# Side-chain substitutions in a nanobody against a glutaredoxin domain-containing protein

The target is a glutaredoxin domain-containing protein from Mesangiospermae: MERVSRMVSEKPVVIFSKNSCCMSHTIKSLFCDLGVHPSVHELDEMQRGREIEAALSRLGCNPTVPAVFIGGELVGGENEVMSLHLQRSLKPMLKRAGALWV

The starting nanobody, numbered sequentially along its chain, is: QVQLVESGGGLVQAGDSLRLSCAASGRTLRNRAMGWFRQALGKEREFVAVISGISGSTYYTDSVKGRFTISRDNAKNTVYLQMNSLKPEDTAVYYCARAVIFVPGRPPPEENYSYWGQGTQVTVSS

The two are predicted to dock like this:
């Protein structure tokens, strides 16, 4: 848990994923178009990836990846992020988290 | 590092109101979920209220719903707990805490919080 807490504090947007699983190009493109560059952690490439995945499962992530955090708050996976975007809620959240400066 | 300082506690009578403040200092470039917990004498610390840093959504423990209101002022880097219709069972040390991980819609376990304040005593006499 402590490692996940540190990781979600690295940048305003942090994404946990696996290279062996689908990682939505759409999510990366969306953040890029908004001028946001997430910290992306590929758990299948990390020494402690299993430990991190277990922690995500305890937080209620099912499936455990992809998991998107904004401002240290779990948003969910691709569908949840896209829903927030369509509701025009994503950009205000990003500004509050310090990911966007206007 | 973030440091949290609670204030506004005191001795009041049942039915009175109090407003607690939690001032944060240090680097404040990120708005995180902020919560209030309380610990009565001889009991475990319990969750009271939390406010999201990115959506502004609030959640309360059942015993304070309708009586307590959590709010934040990001310009002052401060979180408030407005406590109305106070009862003797609200007597406790109240702690402010910053979440390092927050999962919306769930009572947050204490392990998801870091940067705790020293606490402020609230005593409600009958």
């Amino acid at each position: 848990m402590e490692r996940v807490s540190r990781m979600v504090s690295e940048k305003p947007v942090v994404i946990f994923s696996k290279n062996s699983c689908c990682m939505s190009h759409t999510i990366k493109s969306l953040f890029c178009d908004l001028g946001v560059h997430p910290s992306v952690h590929e758990l299948d490439e990390m020494q402690r990836g299993r430990e991190i995945e277990a922690a995500l499962s305890r937080l209620g992530c099912n499936p455990t990846v992809p998991a998107v955090f904004i401002g240290g708050e779990l948003v969910g996976g691709e569908n949840e992020v896209m829903s927030l975007h369509l509701q025009r809620s994503l950009k205000p959240m990003l500004k509050r988290a310090g990911a966007l400066w206007v | 590092q973030v440091q949290l300082v609670e204030s506004g506690g005191g001795l009041v009578q049942a039915g009175d109101s109090l407003r607690l403040s939690c001032a944060a200092s240090g680097r404040t470039l990120r708005n995180r979920a902020m919560g209030w917990f309380r610990q009565a004498l001889g009991k475990e610390r319990e969750f009271v209220a939390v406010i999201s840093g990115i959506s502004g959504s609030t959640y309360y423990t059942d015993s304070v719903k309708g009586r307590f209101t959590i709010s934040r002022d990001n310009a002052k880097n401060t979180v408030y707990l407005q406590m109305n219709s106070l009862k003797p069972e609200d007597t406790a040390v109240y702690y402010c805490a910053r979440a390092v991980i927050f999962v919306p819609g769930r009572p947050p376990p204490e392990e998801n919080y870091s940067y705790w304040g020293q606490g402020t005593q609230v005593t409600v006499s009958s």

All structures and binding outcomes here are computed predictions, with no experimental measurement behind them.

1. The first mutant carries R30→D, and predicted binding holds. Neither the arginine nor the aspartate at this CDR1 position makes steady contact with the target, which probably explains why reversing the charge matters so little. The starting design remains the parent, the design on which the next mutant is built.

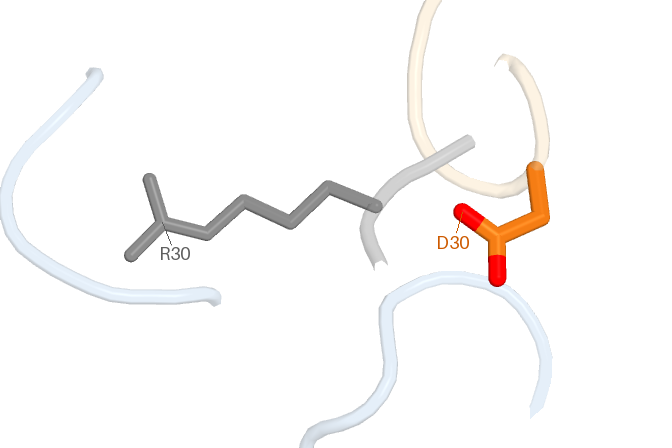
R30→D, with the old binder laid onto the new pose and no target residue close enough to draw; close-ups show the old side chain in gray, the new in orange and target residues in blue. These views use one predicted model apiece and draw its polar contacts as dashes; the text goes by what most predictions agree on, which may be fewer bonds.

2. The model suggests that I54→L leaves affinity where it was. In CDR2, I54 rests against target I70, E73 and M93, while its backbone hydrogen-bonds to E73 and R96. Leucine keeps all of this except the M93 contact, and binder N31 loses its hydrogen bond to the target's R96 backbone. A similarly sized aliphatic residue seems to fill the site adequately. The parent keeps I54.

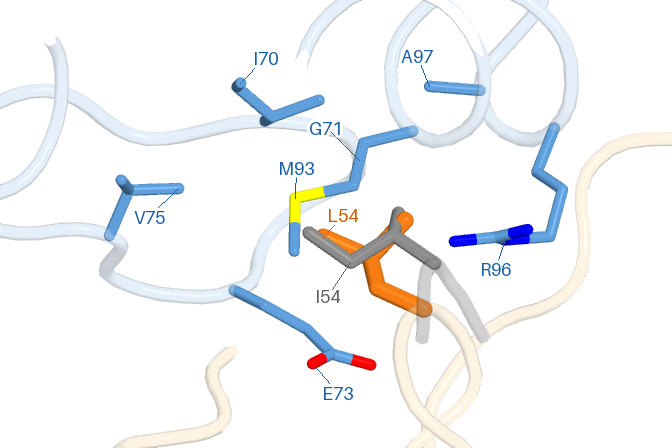
I54→L beside target I70, G71, E73, V75, M93, R96 and A97.

3. With R106→K in place, the binder is predicted to match the parent. This CDR3 arginine hydrogen-bonds to the backbone of target L59, and lysine, another long, positively charged donor, makes the same bond. The substitution is not carried forward.

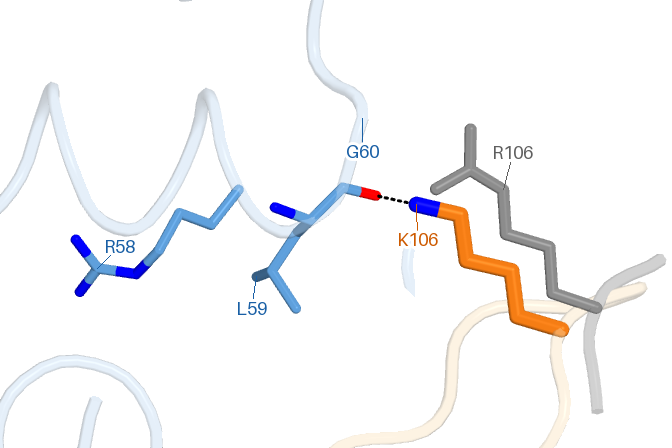
R106→K near target R58, L59 and G60.

4. Set against the parent, the R106→N mutant is expected to bind about the same. The shorter asparagine loses the bond to target L59 and finds no steady replacement. Since the outcome is similar with or without it, that bond probably contributes little. R106 stays.

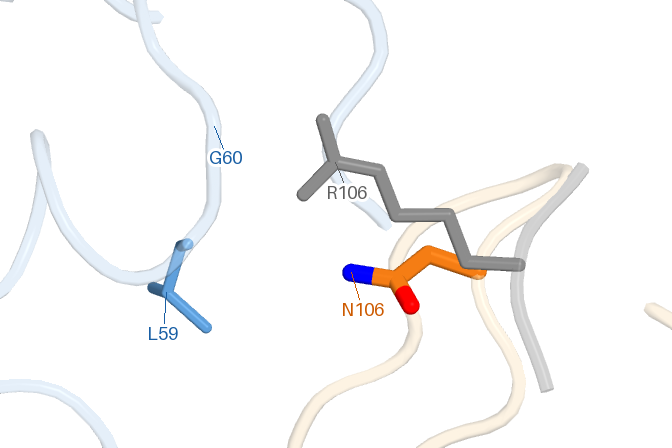
R106→N near target L59 and G60.

5. The next substitution is V103→W, and predicted binding worsens sharply. The CDR3 valine nestles against target L59 and L74, a hydrophobic patch where a helix meets a strand. The mutant cannot be placed reliably on the target, so its contacts are unknown, but the indole ring is probably too large for this space. Valine is retained.

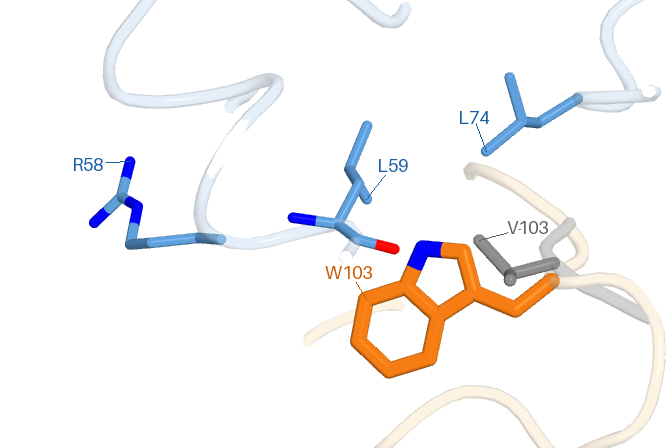
V103→W beside target R58, L59 and L74.

6. The model suggests that I54→H leaves affinity far lower than before. Isoleucine lies against target I70, E73 and M93, whereas the histidine mutant yields no trustworthy binding arrangement. Given that leucine is tolerated, the site seems to prefer an aliphatic chain to a flat, polar ring. I54 stays.

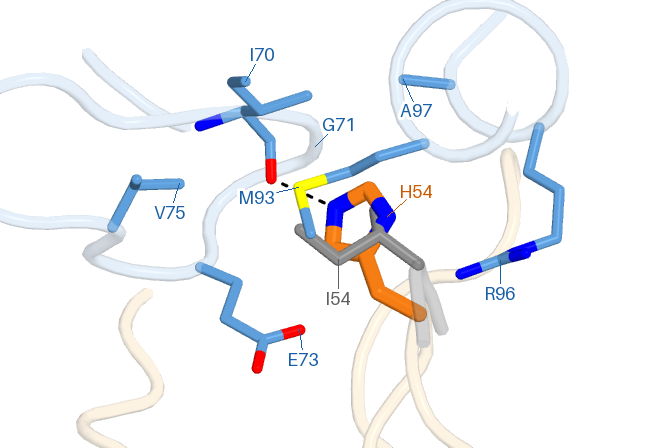
I54→H among target I70, G71, E73, V75, M93, R96 and A97.

7. With L29→I in place, the binder is predicted to underperform the parent. L29 in CDR1 has no steady contact with the target, and the mutant's position on the target is uncertain, so the contacts do not explain the loss. Branching closer to the backbone may disturb the loop's shape. The parent keeps L29.

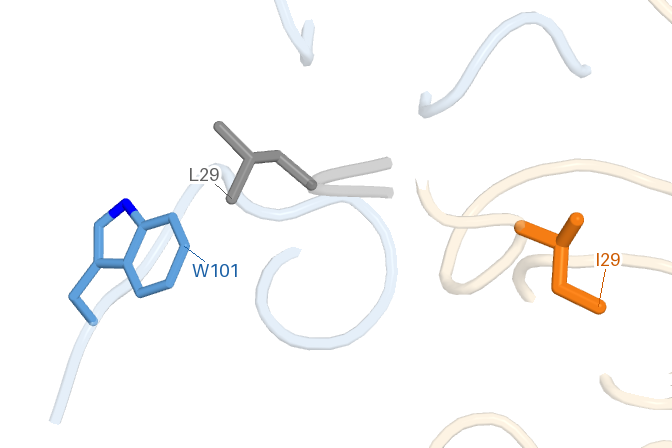
L29→I near target W101, with the mutant laid onto the earlier design's pose.

8. Compared with the parent, the S55→R mutant is expected to bind tighter. The CDR2 serine offers a backbone hydrogen bond to target R96; arginine gives this up and lies against target E73 and M93. Elsewhere, binder I54 gains contact with target A97 and binder P104 with target L74, while binder G53 loses its backbone hydrogen bond to E73. Arginine plausibly suits the spot because its long stem can cover methionine while its charge complements glutamate. This mutant becomes the parent.

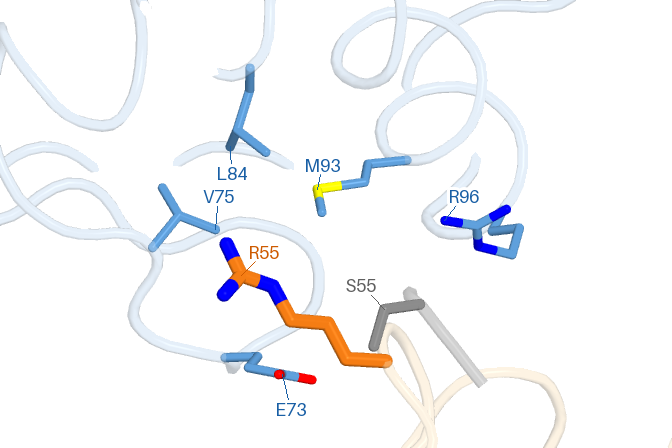
S55→R beside target E73, V75, L84, M93 and R96.

9. The substitution here is R32→F, and predicted binding falls steeply. R32 in CDR1 leans on target G71 and hydrogen-bonds to its backbone. The model finds no dependable placement for the mutant. Phenylalanine has no side-chain donor, and its rigid ring may fit poorly against the exposed backbone of this glycine loop. R32 is retained.

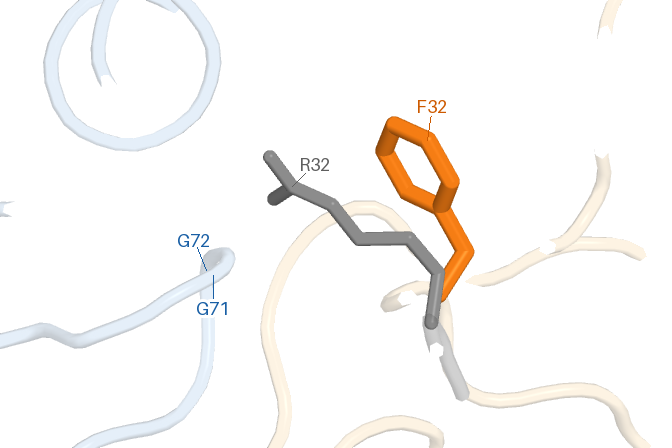
R32→F next to target G71 and G72.

10. The model suggests that F102→Y leaves affinity higher than before. Both aromatic residues at this CDR3 position form backbone-to-backbone hydrogen bonds with target G72 and L74 and rest against E73. Binder R55 loses its packing against target E73, and binder P104 its contact with target L74. These contacts do not account for the gain, though a hydroxyl might suit the polar surroundings. The new parent carries S55→R/F102→Y.

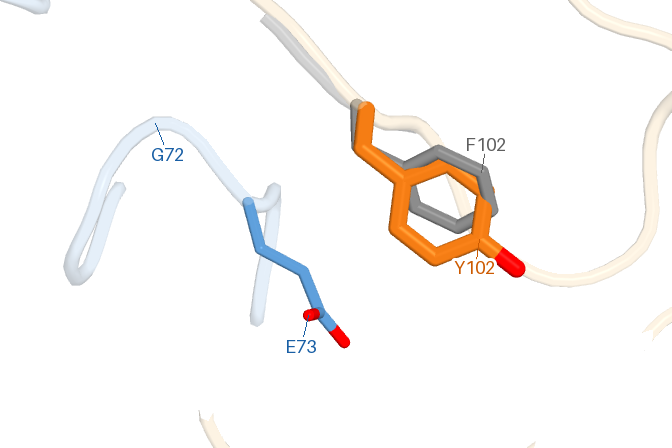
F102→Y next to target G72 and E73.

11. With V103→I in place, the binder is predicted to match the parent. Isoleucine keeps valine's contacts with target L59 and L74 and also reaches F69, while binder P104 regains contact with L74. The patch seems to have room for an extra carbon, though not for tryptophan, but the added contacts bring no clear benefit. V103 stays.

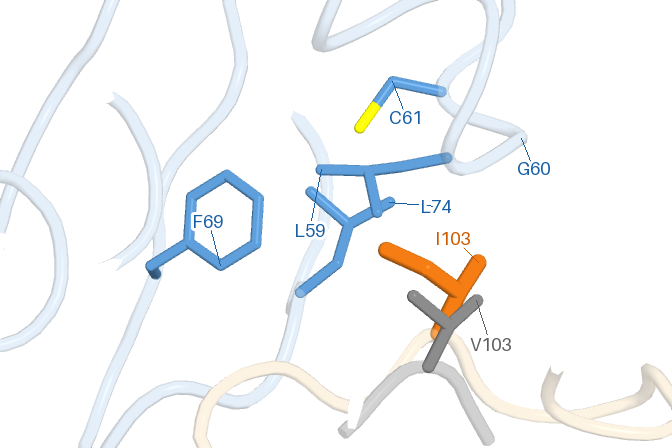
V103→I among target L59, G60, C61, F69 and L74.

12. Measured against the parent in the model, the R30→Y mutant binds about the same. Arginine only grazes target R96, and tyrosine brushes R96, A97 and G98. Together with the aspartate result, this suggests a peripheral position that tolerates very different chemistry. The parent is unchanged.

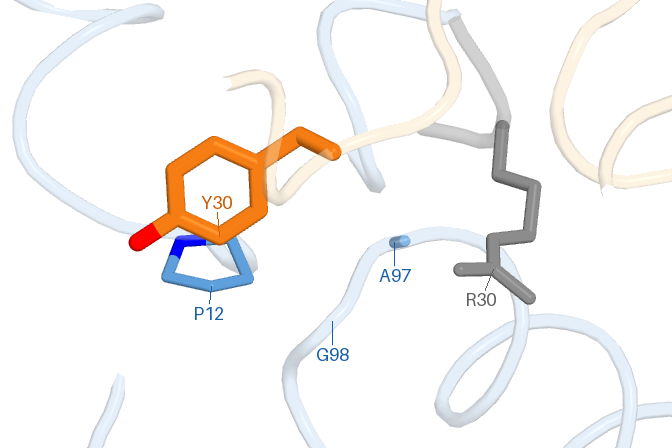
R30→Y near target P12, A97 and G98, with the old binder laid onto the new pose.

13. This mutant carries P108→S, and predicted binding improves. Neither residue at this CDR3 position touches the target steadily, so the contacts offer no explanation. Removing proline's constraint on the backbone may let the loop settle more favorably. The parent now carries S55→R/F102→Y/P108→S.

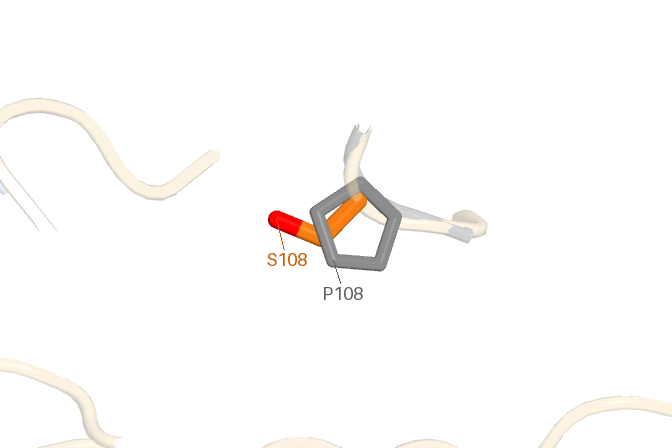
P108→S, with no target residue close enough to draw.

14. The model suggests that S52→K leaves affinity far lower than before. S52 in CDR2 hydrogen-bonds to target E73, and the mutant has no reliably modelled complex. Although lysine's charge complements glutamate, its chain is probably too long for a place where serine already reaches the partner. S52 is retained.

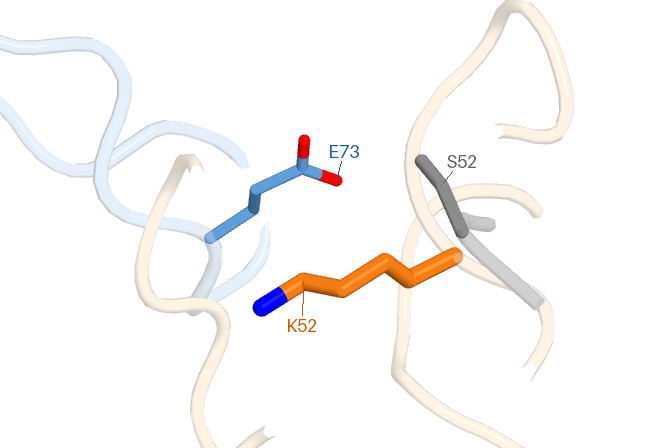
S52→K near target E73, with the mutant laid onto the earlier design's pose.

15. With S52→D in place, the binder is predicted to underperform the parent by a wide margin, again without a dependable placement. Aspartate would replace the hydroxyl that bonds to target E73 with a carboxylate likely to repel it. Since both charges fare badly, the position appears to need a small, neutral hydrogen-bond donor. Serine stays.

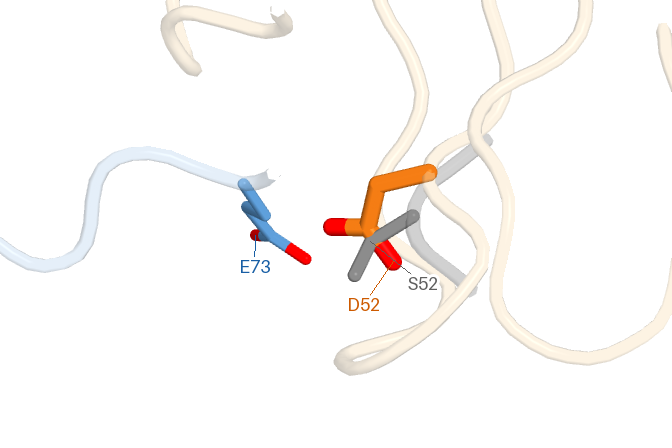
S52→D beside target E73.

16. Relative to the parent, the R55→S mutant is expected to bind more weakly. In this parent, R55 forms a salt bridge with target E73 and lies against M93, whereas serine only skims M93 and R96. Binder G53 recovers its backbone hydrogen bond to E73, but binder P104 loses contact with that residue. The reversion supports the inference that arginine's reach and charge are useful here, and R55 is kept.

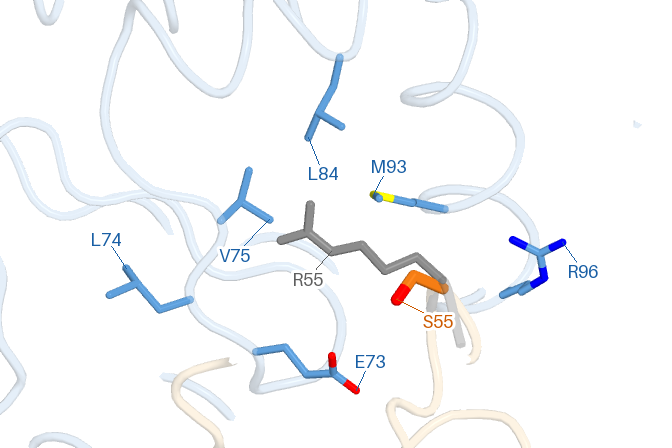
R55→S beside target E73, L74, V75, L84, M93 and R96.

The best design overall carries S55→R/F102→Y/P108→S. It has a confidently modelled interface and is predicted to bind far better than the starting nanobody.

Its sequence is: QVQLVESGGGLVQAGDSLRLSCAASGRTLRNRAMGWFRQALGKEREFVAVISGIRGSTYYTDSVKGRFTISRDNAKNTVYLQMNSLKPEDTAVYYCARAVIYVPGRPSPEENYSYWGQGTQVTVSS

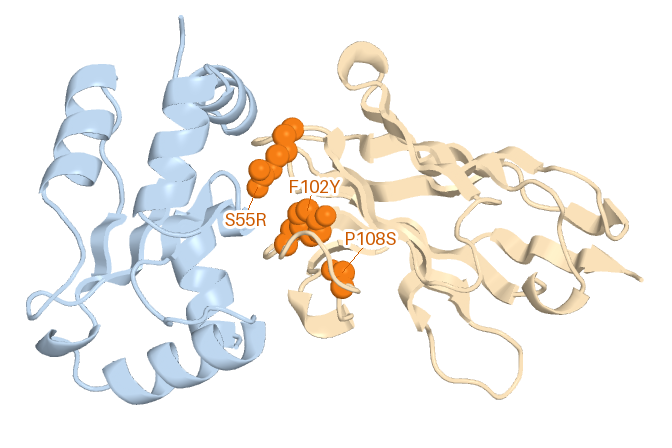
The whole final complex, with the target in pale blue, the binder in pale orange and the side chains that differ from the start as orange spheres.

The predictions favor a binder organized around the target strand that holds E73 and L74. Target E73 is best met by a small, neutral donor at binder position 52 and an arginine at 55, which also covers target M93. At binder position 102, whose backbone pairs with target G72 and L74, tyrosine is preferred to phenylalanine. Arginine at binder position 32 suits the backbone of target G71.

On either side, the model favors moderately sized aliphatic residues: isoleucine or leucine at binder position 54 against target I70, and valine or isoleucine at 103 against target L59 and L74. Binder I101 also lies against target V4, S5, V8 and L59, although no substitution tests its importance. Away from the contacts, serine is favored over proline at binder position 108, while positions 30 and 106 tolerate the changes tried.

The changes to avoid in the binder, according to the predictions, are lysine or aspartate at 52, a return to serine at 55, histidine at 54, tryptophan at 103, phenylalanine at 32 and isoleucine at 29.